# A nanobody against an ArsR-type helix-turn-helix protein

The starting design was a 113-residue nanobody directed at an HTH arsR-type domain-containing protein from the DPANN group of archaea.

Target sequence: MFRKILIVKKEKPRLERDEELQWISNSLGLFNSDRDKERSCYRVFVELVDKKTPLRSDDIAEHSRLSRGTVVFHLNKLMESGLVINVDNKYKLREKRISTIIKKMRKDISQHLKEIEEIAKDFESKL

Starting nanobody: QVQLQESGGGLVQPGGSLRLSCAASGTDLSRGFPGWYRQAPGKERELVASIYGIGITFYAESVEGRFTISRDNVKNTLYLQMNSLKPEDTAMYYCRDPGGDSWGQGTQVTVSS

Computed backbone of the complex, before any changes:
């Protein structure tokens, strides 16, 4: 599920594989804040990509060396975009694989667009 | 007590290469988000590259494809390989510890024709 997804058009990379996560994150708008000069959103996301178990916000803050407030702010943004879920007060990626997350995000967006199209047709039928 | 010692800077022609090193003590560079920052005269200090976890990296757009960050956990040392250097890369380069509060004294990189 999602509430707000940002997609930033980026040229497909010819980069080494270590840079692929950065490109994916950039394309999903994780670098779209001029105020996040330390790239804290990316750092929070990377913690979840790197760890195998769900984490509490305090665990993420301790390991990333970010304030708990900063971590919670970014976790909320990551959940809003459909990348991260909260289960029993712990946070994890929505799916084990990022590719599976993207596939599900595609389906979620497509379903919402279909609903918009249906309402548009209904509105047009009443003219 | 955290100590960070940068080295490897110098004067180089455009297109040249340099390899920076940061030897650390009092902090463990295999953890957290150690990285390289740079500051050109009259500009703010900016993040250039950092390395996370099992080797997940970040690079500033201006250096992407030209710079490579790495670390040696046995020597507790962080590296920055800088290739295809441009005059715009001229700056004082700083290593930062994983806790984020300590900086080295920096190493000057000057790229001029």
């Amino acid at each position: 599920m999602f509430r707000k997804i940002l997609i930033v058009k980026k040229e497909k990379p010819r980069l080494e594989r270590d840079e692929e996560l950065q490109w994916i994150s950039n394309s999903l708008g994780l670098f779209n804040s001029d105020r996040d000069k330390e790239r804290s959103c990316y750092r929070v996301f990377v913690e979840l990509v790197d760890k195998k178990t769900p984490l509490r916000s305090d665990d993420i803050a301790e390991h990333s060396r970010l304030s708990r407030g900063t971590v919670v702010f970014h976790l909320n943004k990551l959940m809003e975009s459909g990348l991260v879920i909260n289960v029993d007060n712990k946070y994890k990626l929505r799916e084990k694989r990022i590719s599976t997350i993207i596939k599900k995000m595609r389906k979620d967006i497509s379903q919402h667009l279909k609903e918009i199209e249906e309402i548009a047709k209904d509105f047009e039928s009443k003219l | 007590q955290v100590q960070l010692q940068e080295s490897g800077g110098g004067l180089v022609q455009p297109g040249g290469s340099l390899r920076l090193s940061c030897a650390a003590s009092g902090t463990d560079l295999s953890r957290g988000f150690p990285g390289w920052y740079r500051q050109a005269p009259g500009k703010e200090r900016e993040l250039v590259a950092s390395i996370y976890g099992i080797g997940i990296t970040f690079y500033a757009e201006s250096v992407e494809g030209r710079f490579t960050i790495s670390r040696d956990n046995v020597k507790n040392t962080l590296y920055l390989q800088m290739n295809s250097l441009k005059p715009e890369d001229t700056a004082m380069y700083y290593c930062r510890d994983p806790g984020g509060d300590s900086w080295g004294q920096g190493t000057q990189v000057t790229v001029s024709s």

Residues are numbered sequentially along each chain, not by an antibody scheme. Every structure and every effect on binding described here was computed, and none was measured.

The nanobody sat against the target's helices mainly through CDR2. Its Y52 lay on target Y42, R43 and V46, its I56 on L21 and V46, and its F58 among Q22, F31, R39 and Y42. Binder T57 hydrogen-bonded with target D18 and Y42, and binder Y59 with Q22. Outside CDR2, binder F33 rested on target R43 and S64, while binder Y37 and R96 engaged target E38. Each variant was made from, and compared with, the best design so far, called the incumbent.

## 1. R31->T, Y52->F and I56->T

This triple variant was predicted to bind more weakly than the start. Binder R31 had made no steady contact, whereas Y52 and I56 both leaned on target V46. The variant could not be placed reliably, so its new contacts were unknown, and no single mutation could be blamed.

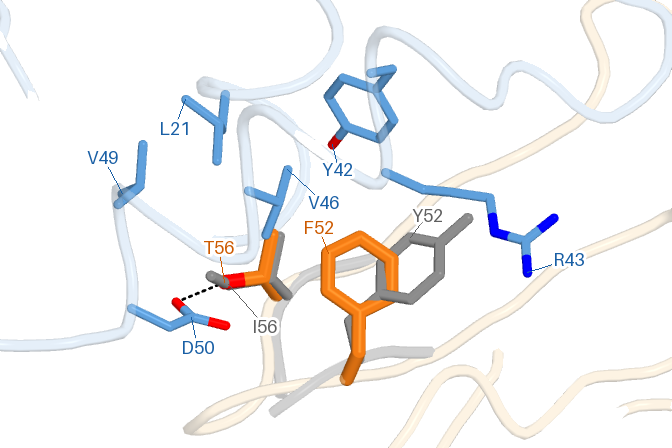
Binder I56->T and Y52->F near target L21, Y42, R43 and V46, with old side chains in gray, new ones in orange and target residues in blue. In every panel, a dashed line is a polar contact in that particular model; the text goes by what most predictions agree on, which may be fewer bonds.

## 2. F33->Q

The CDR1 mutation F33->Q was predicted to be tolerated, with no clear gain. Glutamine kept the ring's contacts with target R43 and S64 and added hydrogen bonds to R43 and E47. Elsewhere, binder D97 paired with target R65 and the backbone of binder I54 bonded to D50, but binder Y37 lost its bond to E38. These changes apparently balanced out, and the start remained the incumbent.

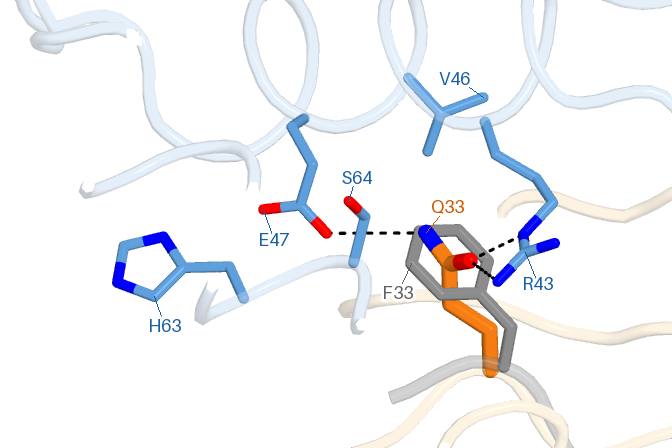
Binder F33->Q beside target R43, E47 and S64.

## 3. I54->R

In CDR2, I54->R was computed to be favorable. Isoleucine had only grazed target D50, whereas arginine formed a salt bridge with it. A long, positive side chain probably suited this acidic spot better than a hydrocarbon did. The variant became the incumbent.

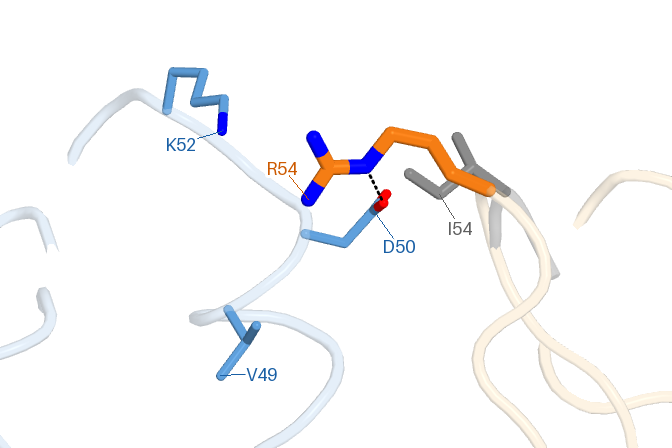
Binder I54->R near target V49, D50 and K52.

## 4. I56->T

Made on its own, I56->T was predicted to be harmful. Isoleucine had covered target L21, V46 and D50, and the threonine variant had no dependable modelled position. A smaller, more polar side chain may have left this largely hydrophobic patch poorly filled, at least with the neighboring binder residues as they then were.

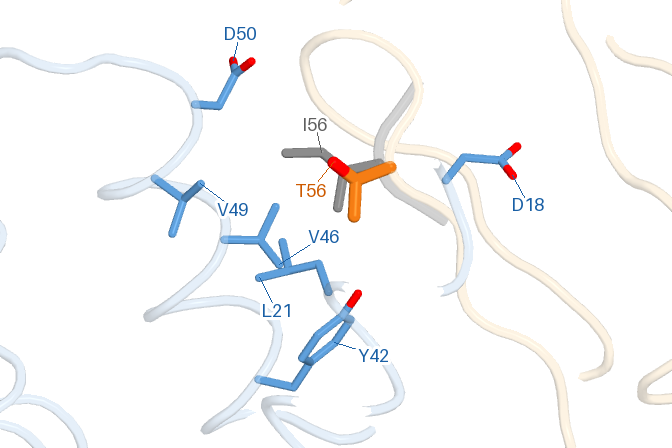
Binder I56->T among target L21, Y42, V46 and D50.

## 5. F33->I, I56->W and T57->N

Together these mutations were predicted to be severely damaging. Binder F33 had lain against target R43 and V46, I56 had covered the patch around L21, and T57 had hydrogen-bonded to Y42 and the backbone of D18. No trustworthy arrangement emerged. Crowding by tryptophan or disturbance of the T57 bonds were plausible causes, but could not be separated from the loss of F33.

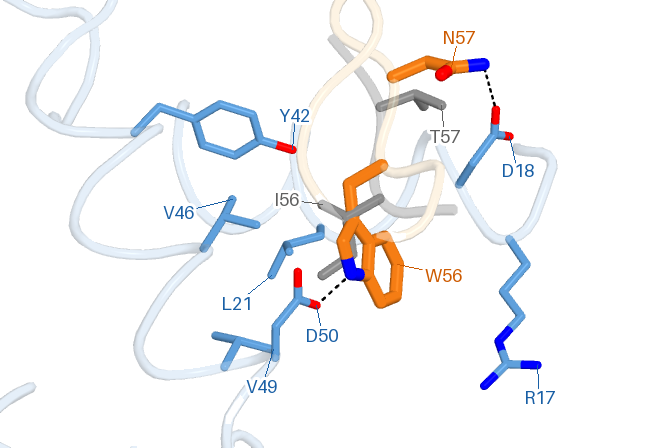
Binder I56->W and T57->N near target D18, L21, Y42 and V46.

## 6. Y52->F, I56->T and G99->A

This combination was predicted to bind more tightly. In the incumbent, binder Y52 had lain on target V46, E47 and D50, hydrogen-bonding to E47. Phenylalanine, lacking the hydroxyl, settled on Y42, R43 and V46 instead. Binder T56 touched target Y42 and V46, and in CDR3 the methyl of A99 rested on target R65, which glycine had scarcely reached.

Binder R54 exchanged its salt bridge with target D50 for close packing and a backbone hydrogen bond. Binder P98 met target E38, and binder E64 no longer lay near the like-charged target E19.

All three mutations were carried forward, though none could be credited individually. Since T56 had been unfavorable alone, and the same pair of CDR2 mutations had appeared in variant 1, their value evidently depended on context.

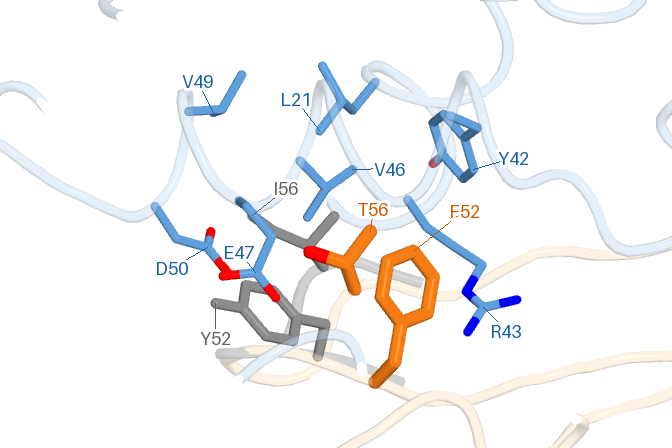
Binder Y52->F and I56->T against target Y42, R43, V46 and E47.

## 7. F58->T

The mutation F58->T was predicted to destabilize the complex greatly. The phenylalanine ring had nestled among target Q22, F31, R39 and Y42, and without it the nanobody could not be positioned with confidence. Threonine was probably too small and polar to replace an aromatic anchor bridging these separate parts of the target chain.

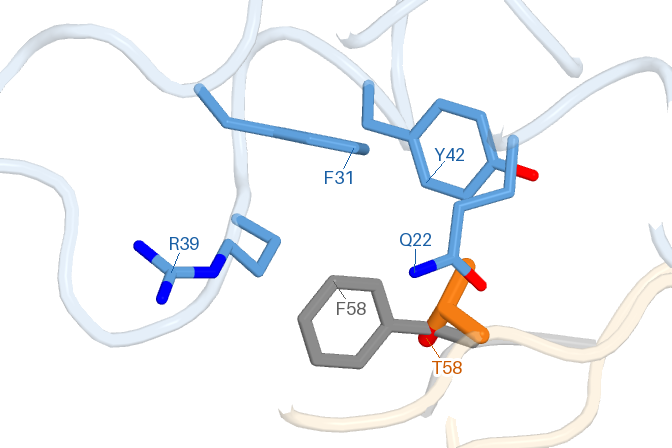
Binder F58->T, overlaid on the earlier design's pose, among target Q22, F31, R39 and Y42.

## 8. G32->Q

In CDR1, G32->Q was computed to be highly unfavorable. Glycine had lightly brushed target H63, S64 and R65, and the variant's placement was uncertain. There may have been no room for a side chain here, or the loop may have needed a backbone shape that glycine adopts most easily.

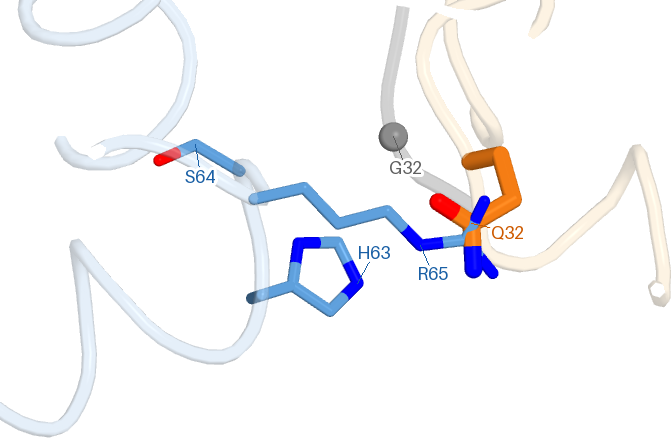
Binder G32->Q, overlaid on the earlier design's pose, beside target H63, S64 and R65.

## 9. R31->Y, F33->Q and R54->K

This variant was predicted to bind far more weakly. Binder R31 had skimmed target R65, F33 had rested on R43, and R54 had lain against D50. No reliable complex was obtained. The earlier tolerance of Q33 cast some suspicion on the two arginine replacements, but the background had changed since then.

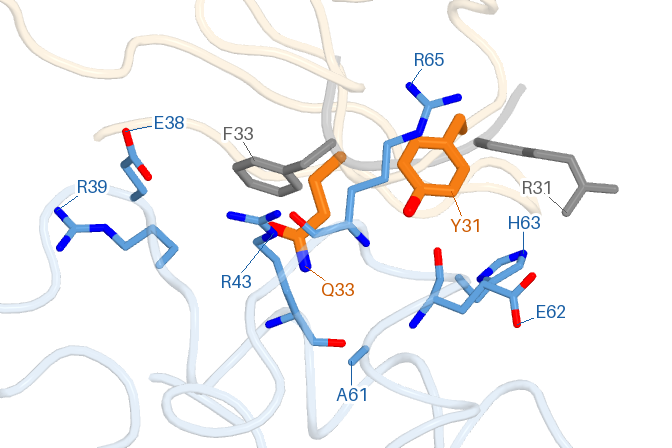
Binder F33->Q and R31->Y, overlaid on the earlier design's pose, near target R39, R43, H63 and R65.

## 10. G100->D

In CDR3, G100->D was predicted to be advantageous. Glycine had made no lasting contact, whereas aspartate formed a salt bridge with target R65. This charge pairing probably explained the gain, which came even though binder E64 again approached target E19. The variant became the incumbent.

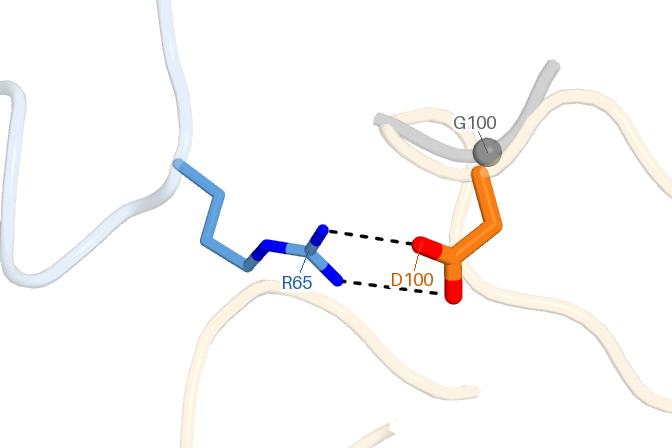
Binder G100->D beside target R65.

## 11. R31->T

Alone, R31->T was predicted to be very harmful. Binder R31 had sat near the like-charged target R65, and threonine made only slight contact there, so the mutation might have been expected to relieve repulsion. Binder F33 gained contacts with target H63 and S64, and binder E44 paired with K37, but binder R54 lost its backbone bond to D50. The nanobody seemed to have shifted, although the contacts did not fully explain so large a loss.

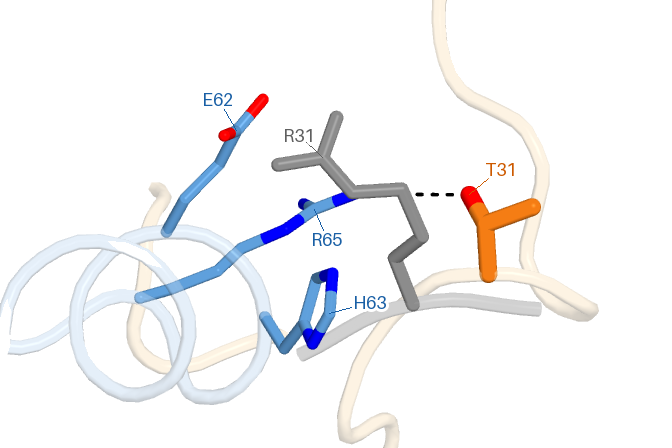
Binder R31->T near target E62, H63 and R65.

## 12. G53->R, D97->N and A99->L

These mutations were together computed to be strongly unfavorable. Binder G53 had lain at the edge of target D50, D97 had formed a salt bridge with R65, and A99 had rested on that same arginine. The variant had no well-defined position. Neutralizing the aspartate or enlarging either small residue could have been responsible.

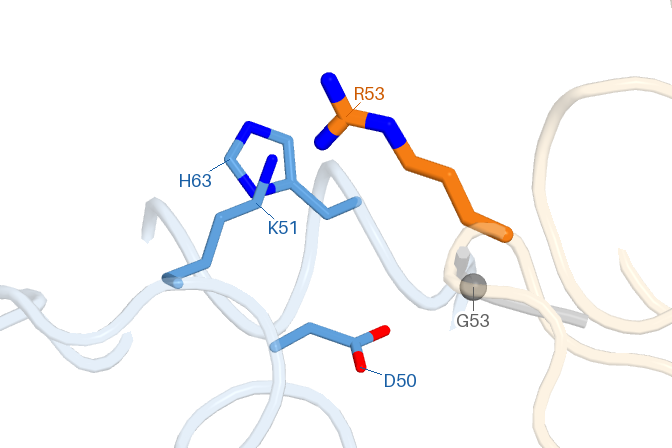
Binder G53->R, overlaid on the earlier design's pose, near target D50, K51 and H63.

## 13. R31->G, F52->Y and A99->G

This set was predicted to destabilize the complex severely. Both new glycines made only glancing contact with target R65. Tyrosine at binder position 52 kept target V46 but gave up Y42 and R43. Binder T56 moved from target Y42 toward L21, and binder R54 lost its hydrogen bonds with D50. New contacts from binder R96 to target E38 and from P98 to R43 did not compensate. Thinner packing around Y42 was one plausible contributor.

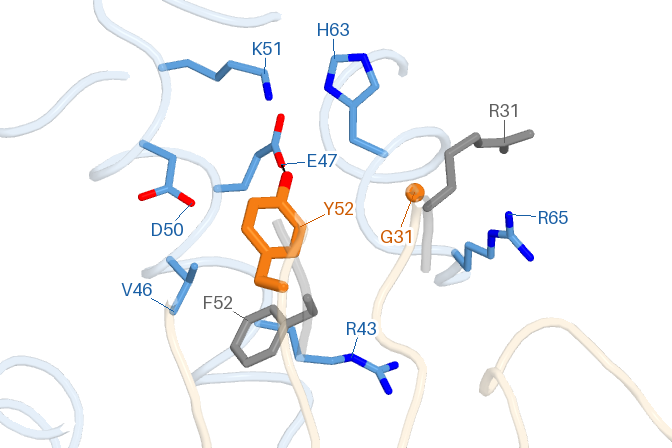
Binder F52->Y and R31->G near target R43, V46, H63 and R65.

## 14. T27->W

In CDR1, T27->W was predicted to be helpful. Threonine had hydrogen-bonded to target R65, whereas tryptophan made no persistent contact with the target. The backbone of binder S30, however, gained a hydrogen bond to target H63. Any benefit was therefore probably indirect, perhaps through the shape of the loop. The variant became the incumbent.

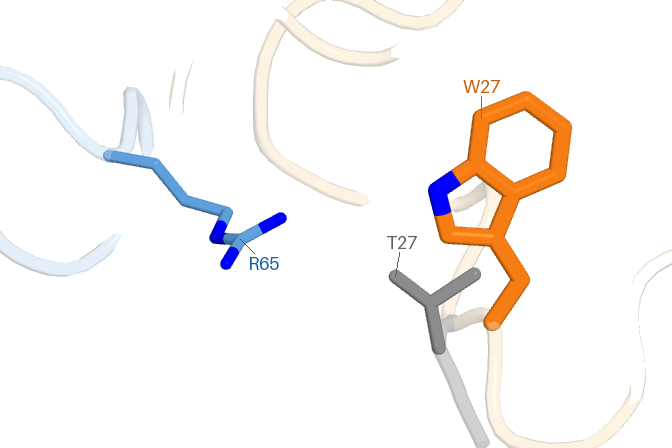
Binder T27->W, shown with target R65.

## 15. F52->Y

The single reversion F52->Y was predicted to be highly damaging. Phenylalanine had lain on target Y42, R43 and V46. Tyrosine kept V46 but moved to E47 and S64, hydrogen-bonding to E47, while binder R96 paired with target E38. The hydroxyl's need for a polar partner may have drawn the ring out of a better seat. This comparison isolated the predicted value of F52 in the incumbent.

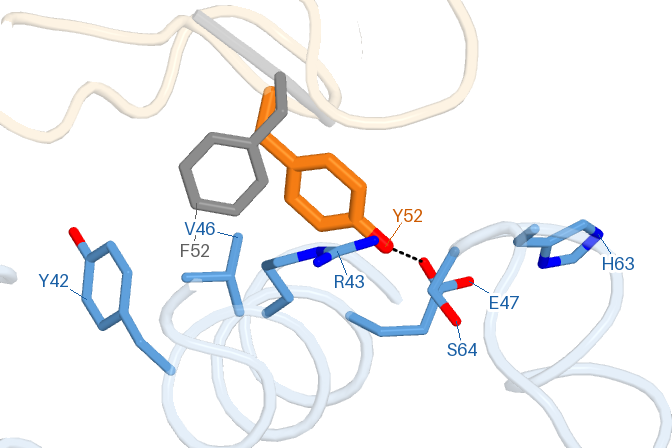
Binder F52->Y among target Y42, R43, V46, E47 and S64.

## 16. T56->W, F58->D and D100->E

This triple variant was predicted to bind much more weakly. Binder T56 had touched target Y42 and V46, F58 had filled the site beside F31, and D100 had paired with R65. No credible placement was found. Given variant 7, replacing the F58 ring with a charged group was a likely cause, though the other mutations could also have contributed.

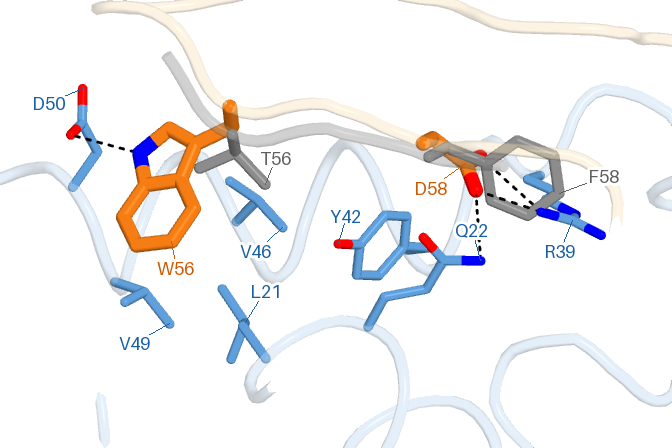
Binder F58->D and T56->W, overlaid on the earlier design's pose, near target L21, Q22, R39, Y42 and V46.

## The resulting design

The best design was variant 14, carrying T27->W, Y52->F, I54->R, I56->T, G99->A and G100->D. It was predicted to bind far more tightly than the start, with a confidently modelled interface.

Final nanobody: QVQLQESGGGLVQPGGSLRLSCAASGWDLSRGFPGWYRQAPGKERELVASIFGRGTTFYAESVEGRFTISRDNVKNTLYLQMNSLKPEDTAMYYCRDPADDSWGQGTQVTVSS

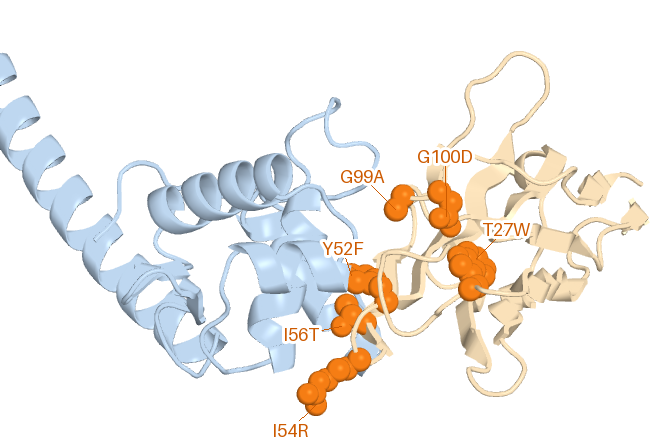
The whole final complex, with the target in pale blue, the binder in pale orange and the side chains that differ from the start as orange spheres.

## What the predictions favored

The predictions favored an aromatic CDR2 core around target Y42. Binder F58 filled the site formed with target Q22, F31 and R39, while F52, without a hydroxyl, covered R43 and V46. Binder T57 and Y59 held hydrogen bonds alongside. Arginine was preferred to isoleucine at binder position 54, next to target D50, even though its salt bridge did not persist. Threonine served at position 56 only in combination with other mutations.

At target R65, the predictions favored acidic CDR3 residues, D97 and D100, with a small A99 between them. CDR1 fared best with R31 and G32 retained, and in the final design both bonded to the target backbone at E62 and H63. Binder W27 appeared to help indirectly, and position 33 accepted glutamine in the starting background.

The changes to avoid were a small polar residue at binder position 58, a bulky side chain at 32, a return to tyrosine at 52, and removal of R31 merely because it lay near a like charge. Added hydrogen bonds and salt bridges did not rescue variants in which CDR2 lost its hold on target Y42 and R43.